Biochemist: The target is antibiotic biosynthesis monooxygenase from Flavobacteriia.

Target sequence: MTTKVITRLVHLQITIDRCADFEAFVGPRMGRIAAQPGCLGVRLLHGQPGHYFTVSEWVEEKDLEAYRDSSLFAEIWPTVKPWFAAKAEAWTTTQIPF

Starting antibody Fv: VH: EVQLQESGPGLVKPSQSLSLTCTVTGYSISSNYYWNWLRQLPGNKLEWMGYINFLGYTYYNPSLKRRISITRDTSKNQFFLQLNSVTTEDTATYYCARMNDLFSYYIDYWGQGTSVTVSS VL: DIQMTQTTSSLSASLGDRVTISCRASQDILYKLNWYQQKPDGTVKLLIYYADDLDSGVPSRFSGSGSGTDYSLTISNLDQDDIATYFCQQSLGGLWTFGGGTKLEIK

Structural biologist: All structures and binding effects here are predicted, not measured.

Biochemist: Numbering each chain sequentially, what does heavy-chain D101->T do?

Structural biologist: It is computed to be unfavorable. This CDR-H3 aspartate forms salt bridges with target R8 and R68, which neutral threonine cannot. The variant has no reliable pose, perhaps for that reason.

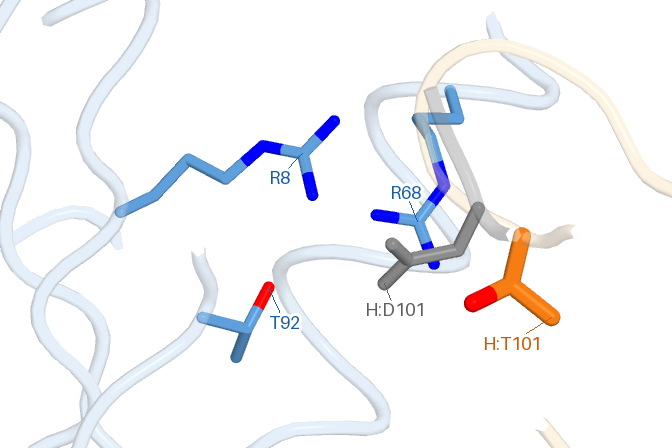
Heavy-chain D101->T near target R8, R68 and T92, with the old side chain gray, the new orange and target residues blue. In every panel, a dashed line is a polar contact in that particular model; the text goes by what most predictions agree on, which may be fewer bonds.

Biochemist: And heavy-chain Y51->W + light-chain D53->N?

Structural biologist: The predicted effect is strongly negative. Heavy-chain Y51 only grazes target E65, while light-chain D53, in CDR-L2, pairs with target K81. Asparagine removes that charge, but the placement becomes uncertain and neither mutation can be singled out.

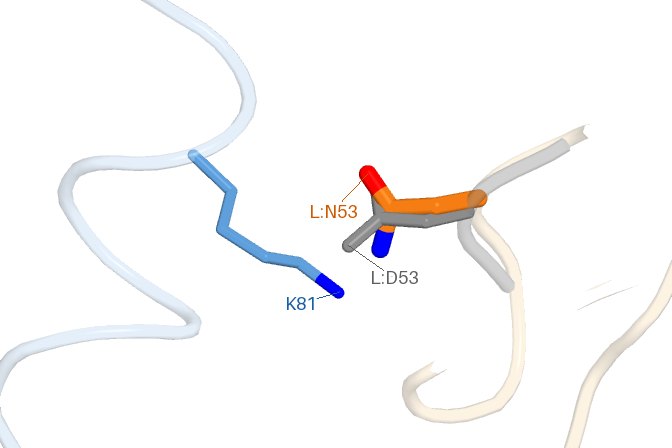
Light-chain D53->N beside target K81, with the variant overlaid on the earlier pose.

Biochemist: What about heavy-chain L102->F?

Structural biologist: That is computed to be very unfavorable. The leucine lies against target A88, E89 and A90, its backbone hydrogen-bonding to target R8. A rigid ring may fit poorly here, though no dependable pose emerges to show it.

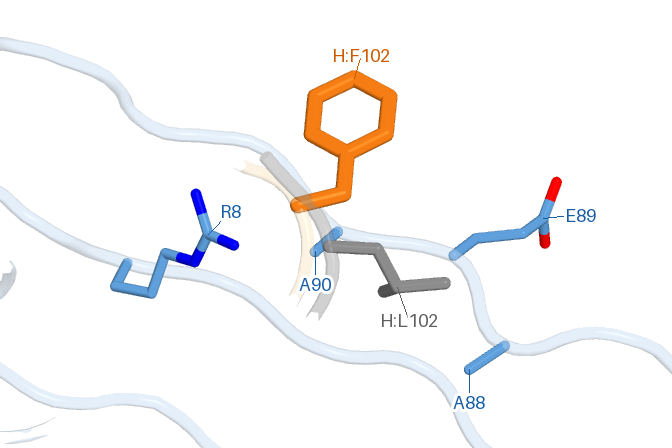
Heavy-chain L102->F with target R8, A88, E89 and A90.

Biochemist: And heavy-chain L102->D?

Structural biologist: The predicted effect is positive, making this the baseline. Aspartate keeps the backbone bond to target R8 and, of the leucine's packing partners, only A90. Neighboring heavy-chain F103 gains target V10, E89 and A90, although heavy-chain D101 loses its salt bridge to target R8. The small polar residue may let the ring settle against the target's strands.

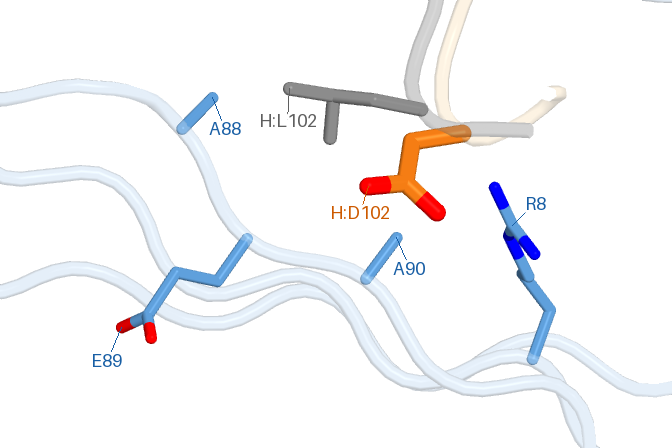
Heavy-chain L102->D with target R8, A88, E89 and A90.

Biochemist: How does heavy-chain D102->N + light-chain Y49->R fare?

Structural biologist: The pair is computed to be highly unfavorable. It removes a negative charge near target R8 and adds a positive one where the framework tyrosine brushes target K87. Either could hurt, and there is no trustworthy pose to consult.

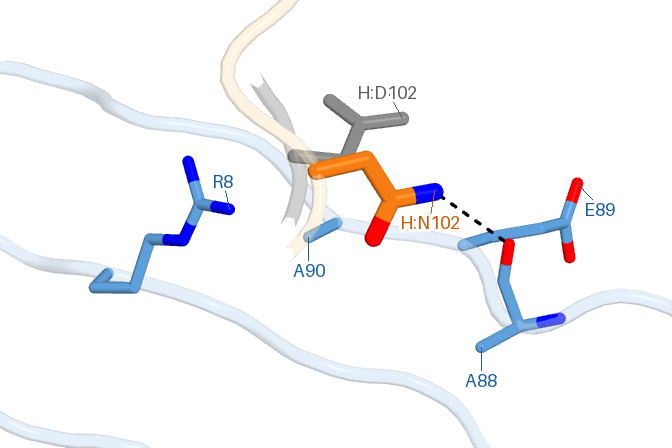
Heavy-chain D102->N with target R8, A88, E89 and A90.

Biochemist: Next is heavy-chain Y105->E.

Structural biologist: Its predicted effect is strongly positive, and it joins the baseline. This CDR-H3 tyrosine packs against and hydrogen-bonds to target E65. Glutamate gives that up and sits near the like charge of target D69, while heavy-chain F103 loses target F73. These contacts don't explain the gain.

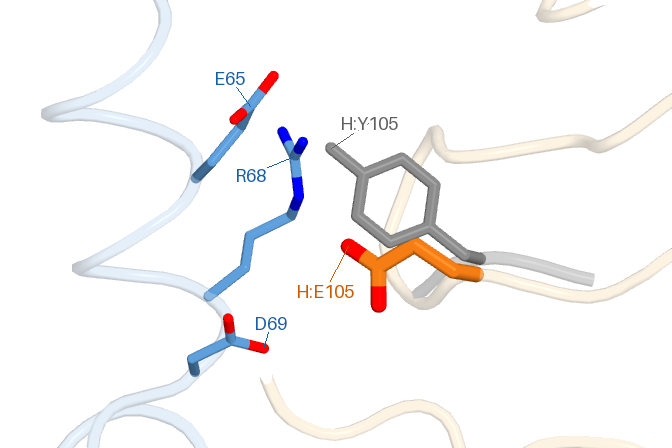
Heavy-chain Y105->E with target E65, R68 and D69.

Biochemist: What happens with heavy-chain F103->V?

Structural biologist: Valine is computed to be unfavorable. Phenylalanine spans target V10, W77, A88, E89 and A90, whereas valine reaches only F73 and W77. Heavy-chain D101 regains its salt bridge to target R8, but that apparently cannot offset the lost packing.

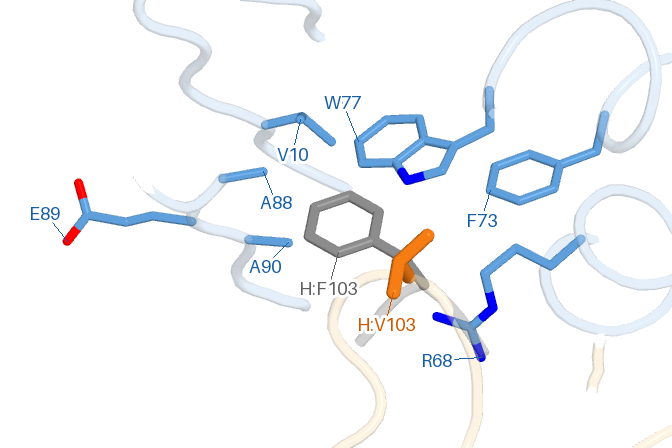
Heavy-chain F103->V among target V10, R68, F73, W77, A88, E89 and A90.

Biochemist: And light-chain D53->S?

Structural biologist: A large negative effect is predicted. Aspartate packs against target K81 and forms a salt bridge, while serine offers just a hydrogen bond. Heavy-chain F103 also slips off target E89 and A90. The charge pair probably helps seat the antibody.

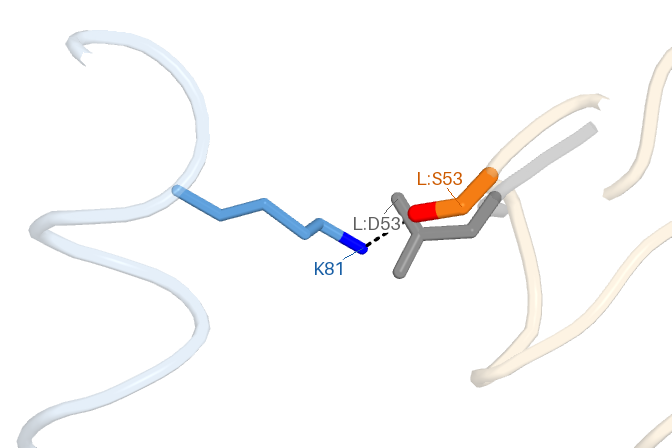
Light-chain D53->S beside target K81.

Biochemist: What does heavy-chain E105->S do?

Structural biologist: The predicted effect is roughly neutral, so glutamate stays. Serine sheds the like-charge proximity to target D69 and makes no lasting contact. Since it does about as well, the earlier gain probably owes more to removing tyrosine than to adding charge.

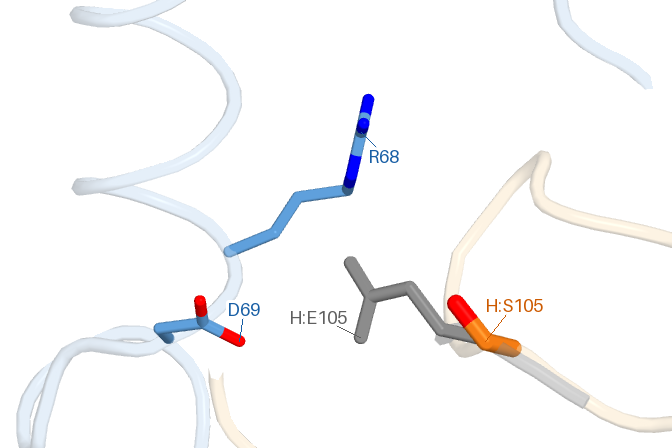
Heavy-chain E105->S near target R68 and D69.

Biochemist: How about heavy-chain F103->L + light-chain D53->W?

Structural biologist: Together they are computed to be very unfavorable. Leucine touches target F73, W77, F84 and A88 but loses V10, E89 and A90. Tryptophan lies against target W77, P78 and K81, without the salt bridge. New hydrophobic contact seems a poor substitute, though the blame can't be divided.

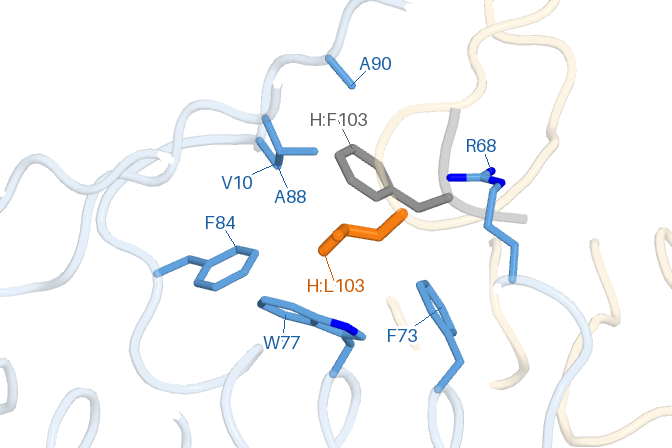
Heavy-chain F103->L among target V10, R68, F73, W77, F84, A88 and A90.

Biochemist: And heavy-chain D101->E + F103->R?

Structural biologist: The predicted effect is sharply negative, and no convincing pose remains. Glutamate lengthens the side chain that pairs with target R68, and arginine brings charge to the largely nonpolar patch around target V10 and W77. Either might disrupt the loop's fit.

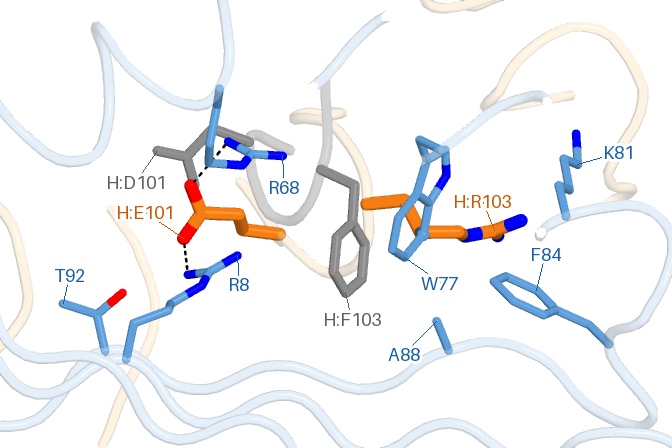
Heavy-chain D101->E + F103->R with target R8, R68, W77, K81, F84, A88 and T92.

Biochemist: What about heavy-chain F103->Y?

Structural biologist: It is computed to be unfavorable. Tyrosine keeps target W77 and A88 but loses V10, E89 and A90. Its hydroxyl may keep the ring from settling as phenylalanine does.

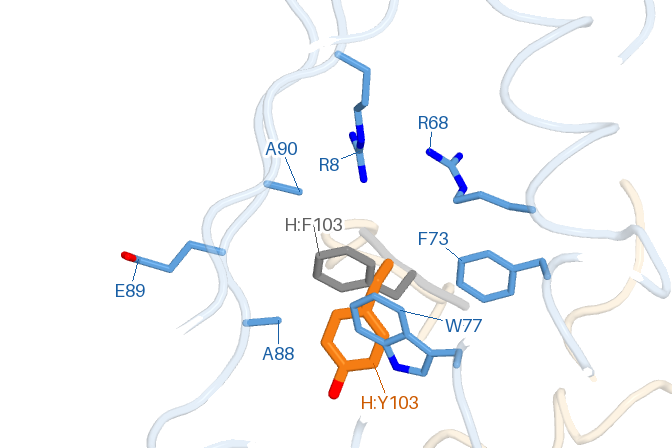
Heavy-chain F103->Y among target R8, R68, F73, W77, A88, E89 and A90.

Biochemist: What comes of heavy-chain Y57->D + D101->T?

Structural biologist: This pair is computed to be favorable and becomes the baseline. In CDR-H2, Y57 has no persistent contact by now, whereas aspartate forms a salt bridge with target K4. Threonine gives up the salt bridge to target R68 but keeps the backbone hydrogen bond, and removes a negative charge near target E61 and E65. Heavy-chain Y34 now packs against both glutamates, and heavy-chain F54 against E61. Threonine alone is computed to be unfavorable in the starting design, so either its surroundings matter or Y57->D outweighs it.

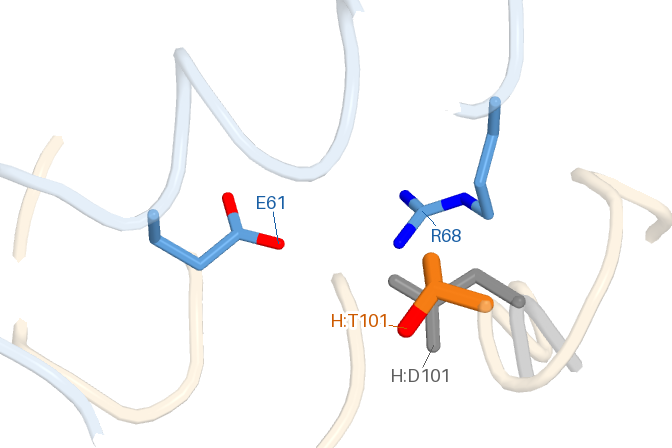
Heavy-chain D101->T with target E61 and R68.

Biochemist: And heavy-chain D102->W?

Structural biologist: Here the predicted effect is negative. Tryptophan keeps both the backbone bond to target R8 and the packing on target A90, so the contacts give no clear reason. Its bulk finds no new partner, and a charge near that arginine is lost.

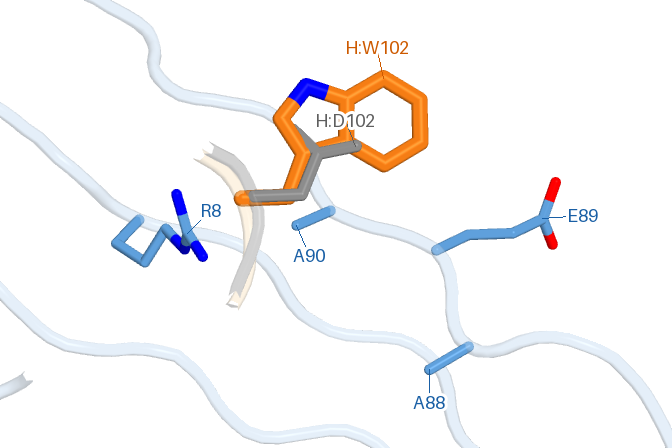
Heavy-chain D102->W with target R8, A88, E89 and A90.

Biochemist: How does light-chain L30->G + D53->V turn out?

Structural biologist: It is computed to be strongly unfavorable, with no credible placement. Glycine removes the CDR-L1 side chain resting on target A74, and valine cannot form a salt bridge with target K81. Their separate costs are unknown.

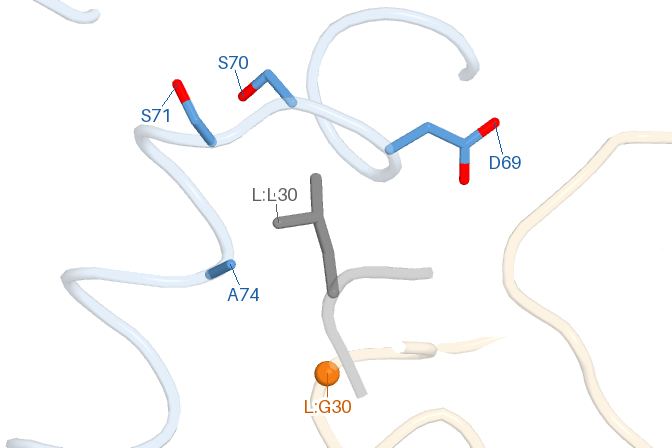
Light-chain L30->G near target D69, S70, S71 and A74.

Biochemist: What about heavy-chain Y59->H?

Structural biologist: Essentially no change is predicted, and tyrosine stays. It packs against target K62 from CDR-H2, while histidine makes no stable contact, suggesting that this packing contributes little.

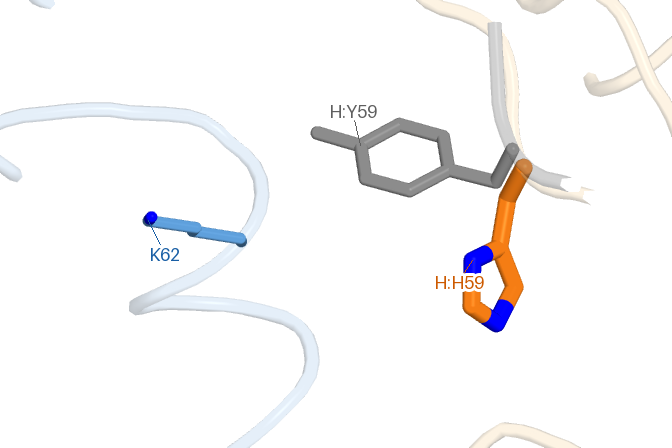
Heavy-chain Y59->H beside target K62.

Biochemist: And light-chain L30->V?

Structural biologist: The predicted effect is negative. Both residues touch target A74, so the contacts don't show why. The shorter, beta-branched valine may cover that helix surface less well.

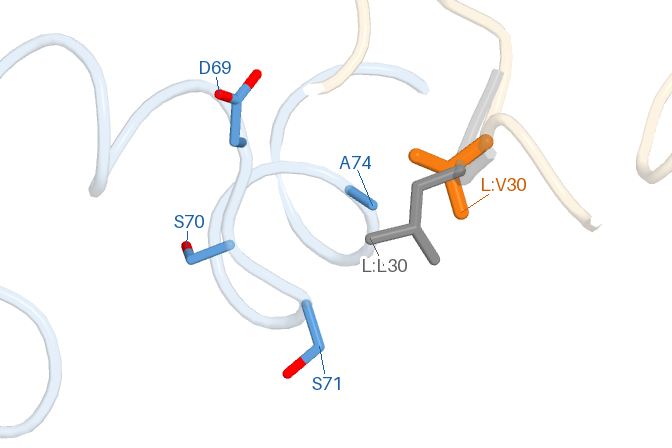
Light-chain L30->V near target D69, S70, S71 and A74.

Biochemist: Which design comes out best overall?

Structural biologist: The one with heavy-chain Y57->D + D101->T + L102->D + Y105->E and the original light chain. It is computed to be far more favorable than the start, with a confidently modelled interface in which heavy-chain E105 now forms a salt bridge with target R68.

Final sequence: VH: EVQLQESGPGLVKPSQSLSLTCTVTGYSISSNYYWNWLRQLPGNKLEWMGYINFLGDTYYNPSLKRRISITRDTSKNQFFLQLNSVTTEDTATYYCARMNTDFSEYIDYWGQGTSVTVSS VL: DIQMTQTTSSLSASLGDRVTISCRASQDILYKLNWYQQKPDGTVKLLIYYADDLDSGVPSRFSGSGSGTDYSLTISNLDQDDIATYFCQQSLGGLWTFGGGTKLEIK

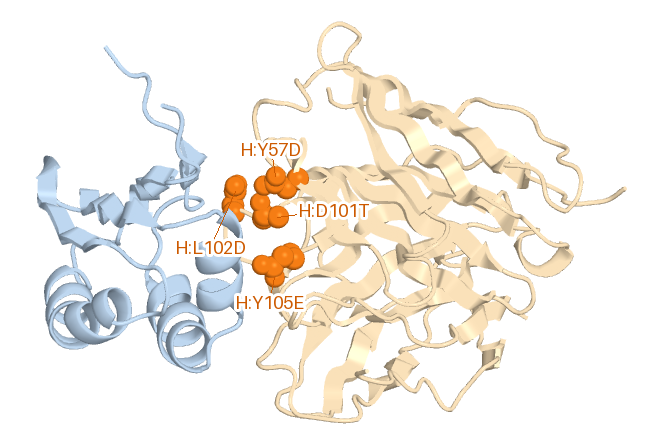
The final complex, with the target pale blue, the antibody pale orange and the side chains that differ from the start as orange spheres.

Biochemist: So what does this target want from a binder?

Structural biologist: The predictions favor a hydrophobic center with well-placed charges around it. Heavy-chain 103 does best as phenylalanine, against target V10, W77 and A88 through A90. Beside it, they favor aspartate at heavy-chain 102, whose backbone bonds to target R8, and glutamate or serine over tyrosine at heavy-chain 105. Aspartate at heavy-chain 57, facing target K4, and threonine at heavy-chain 101 are supported only as a pair.

They also favor keeping light-chain D53 on target K81 and light-chain L30 on target A74. Heavy-chain Y34 and light-chain K32, Y50 and D52 contribute contacts but are untested.

The changes to avoid, on these predictions, are aromatic rings at heavy-chain 102, smaller or more polar replacements for heavy-chain F103, shortening light-chain L30, and removing the charge of light-chain D53.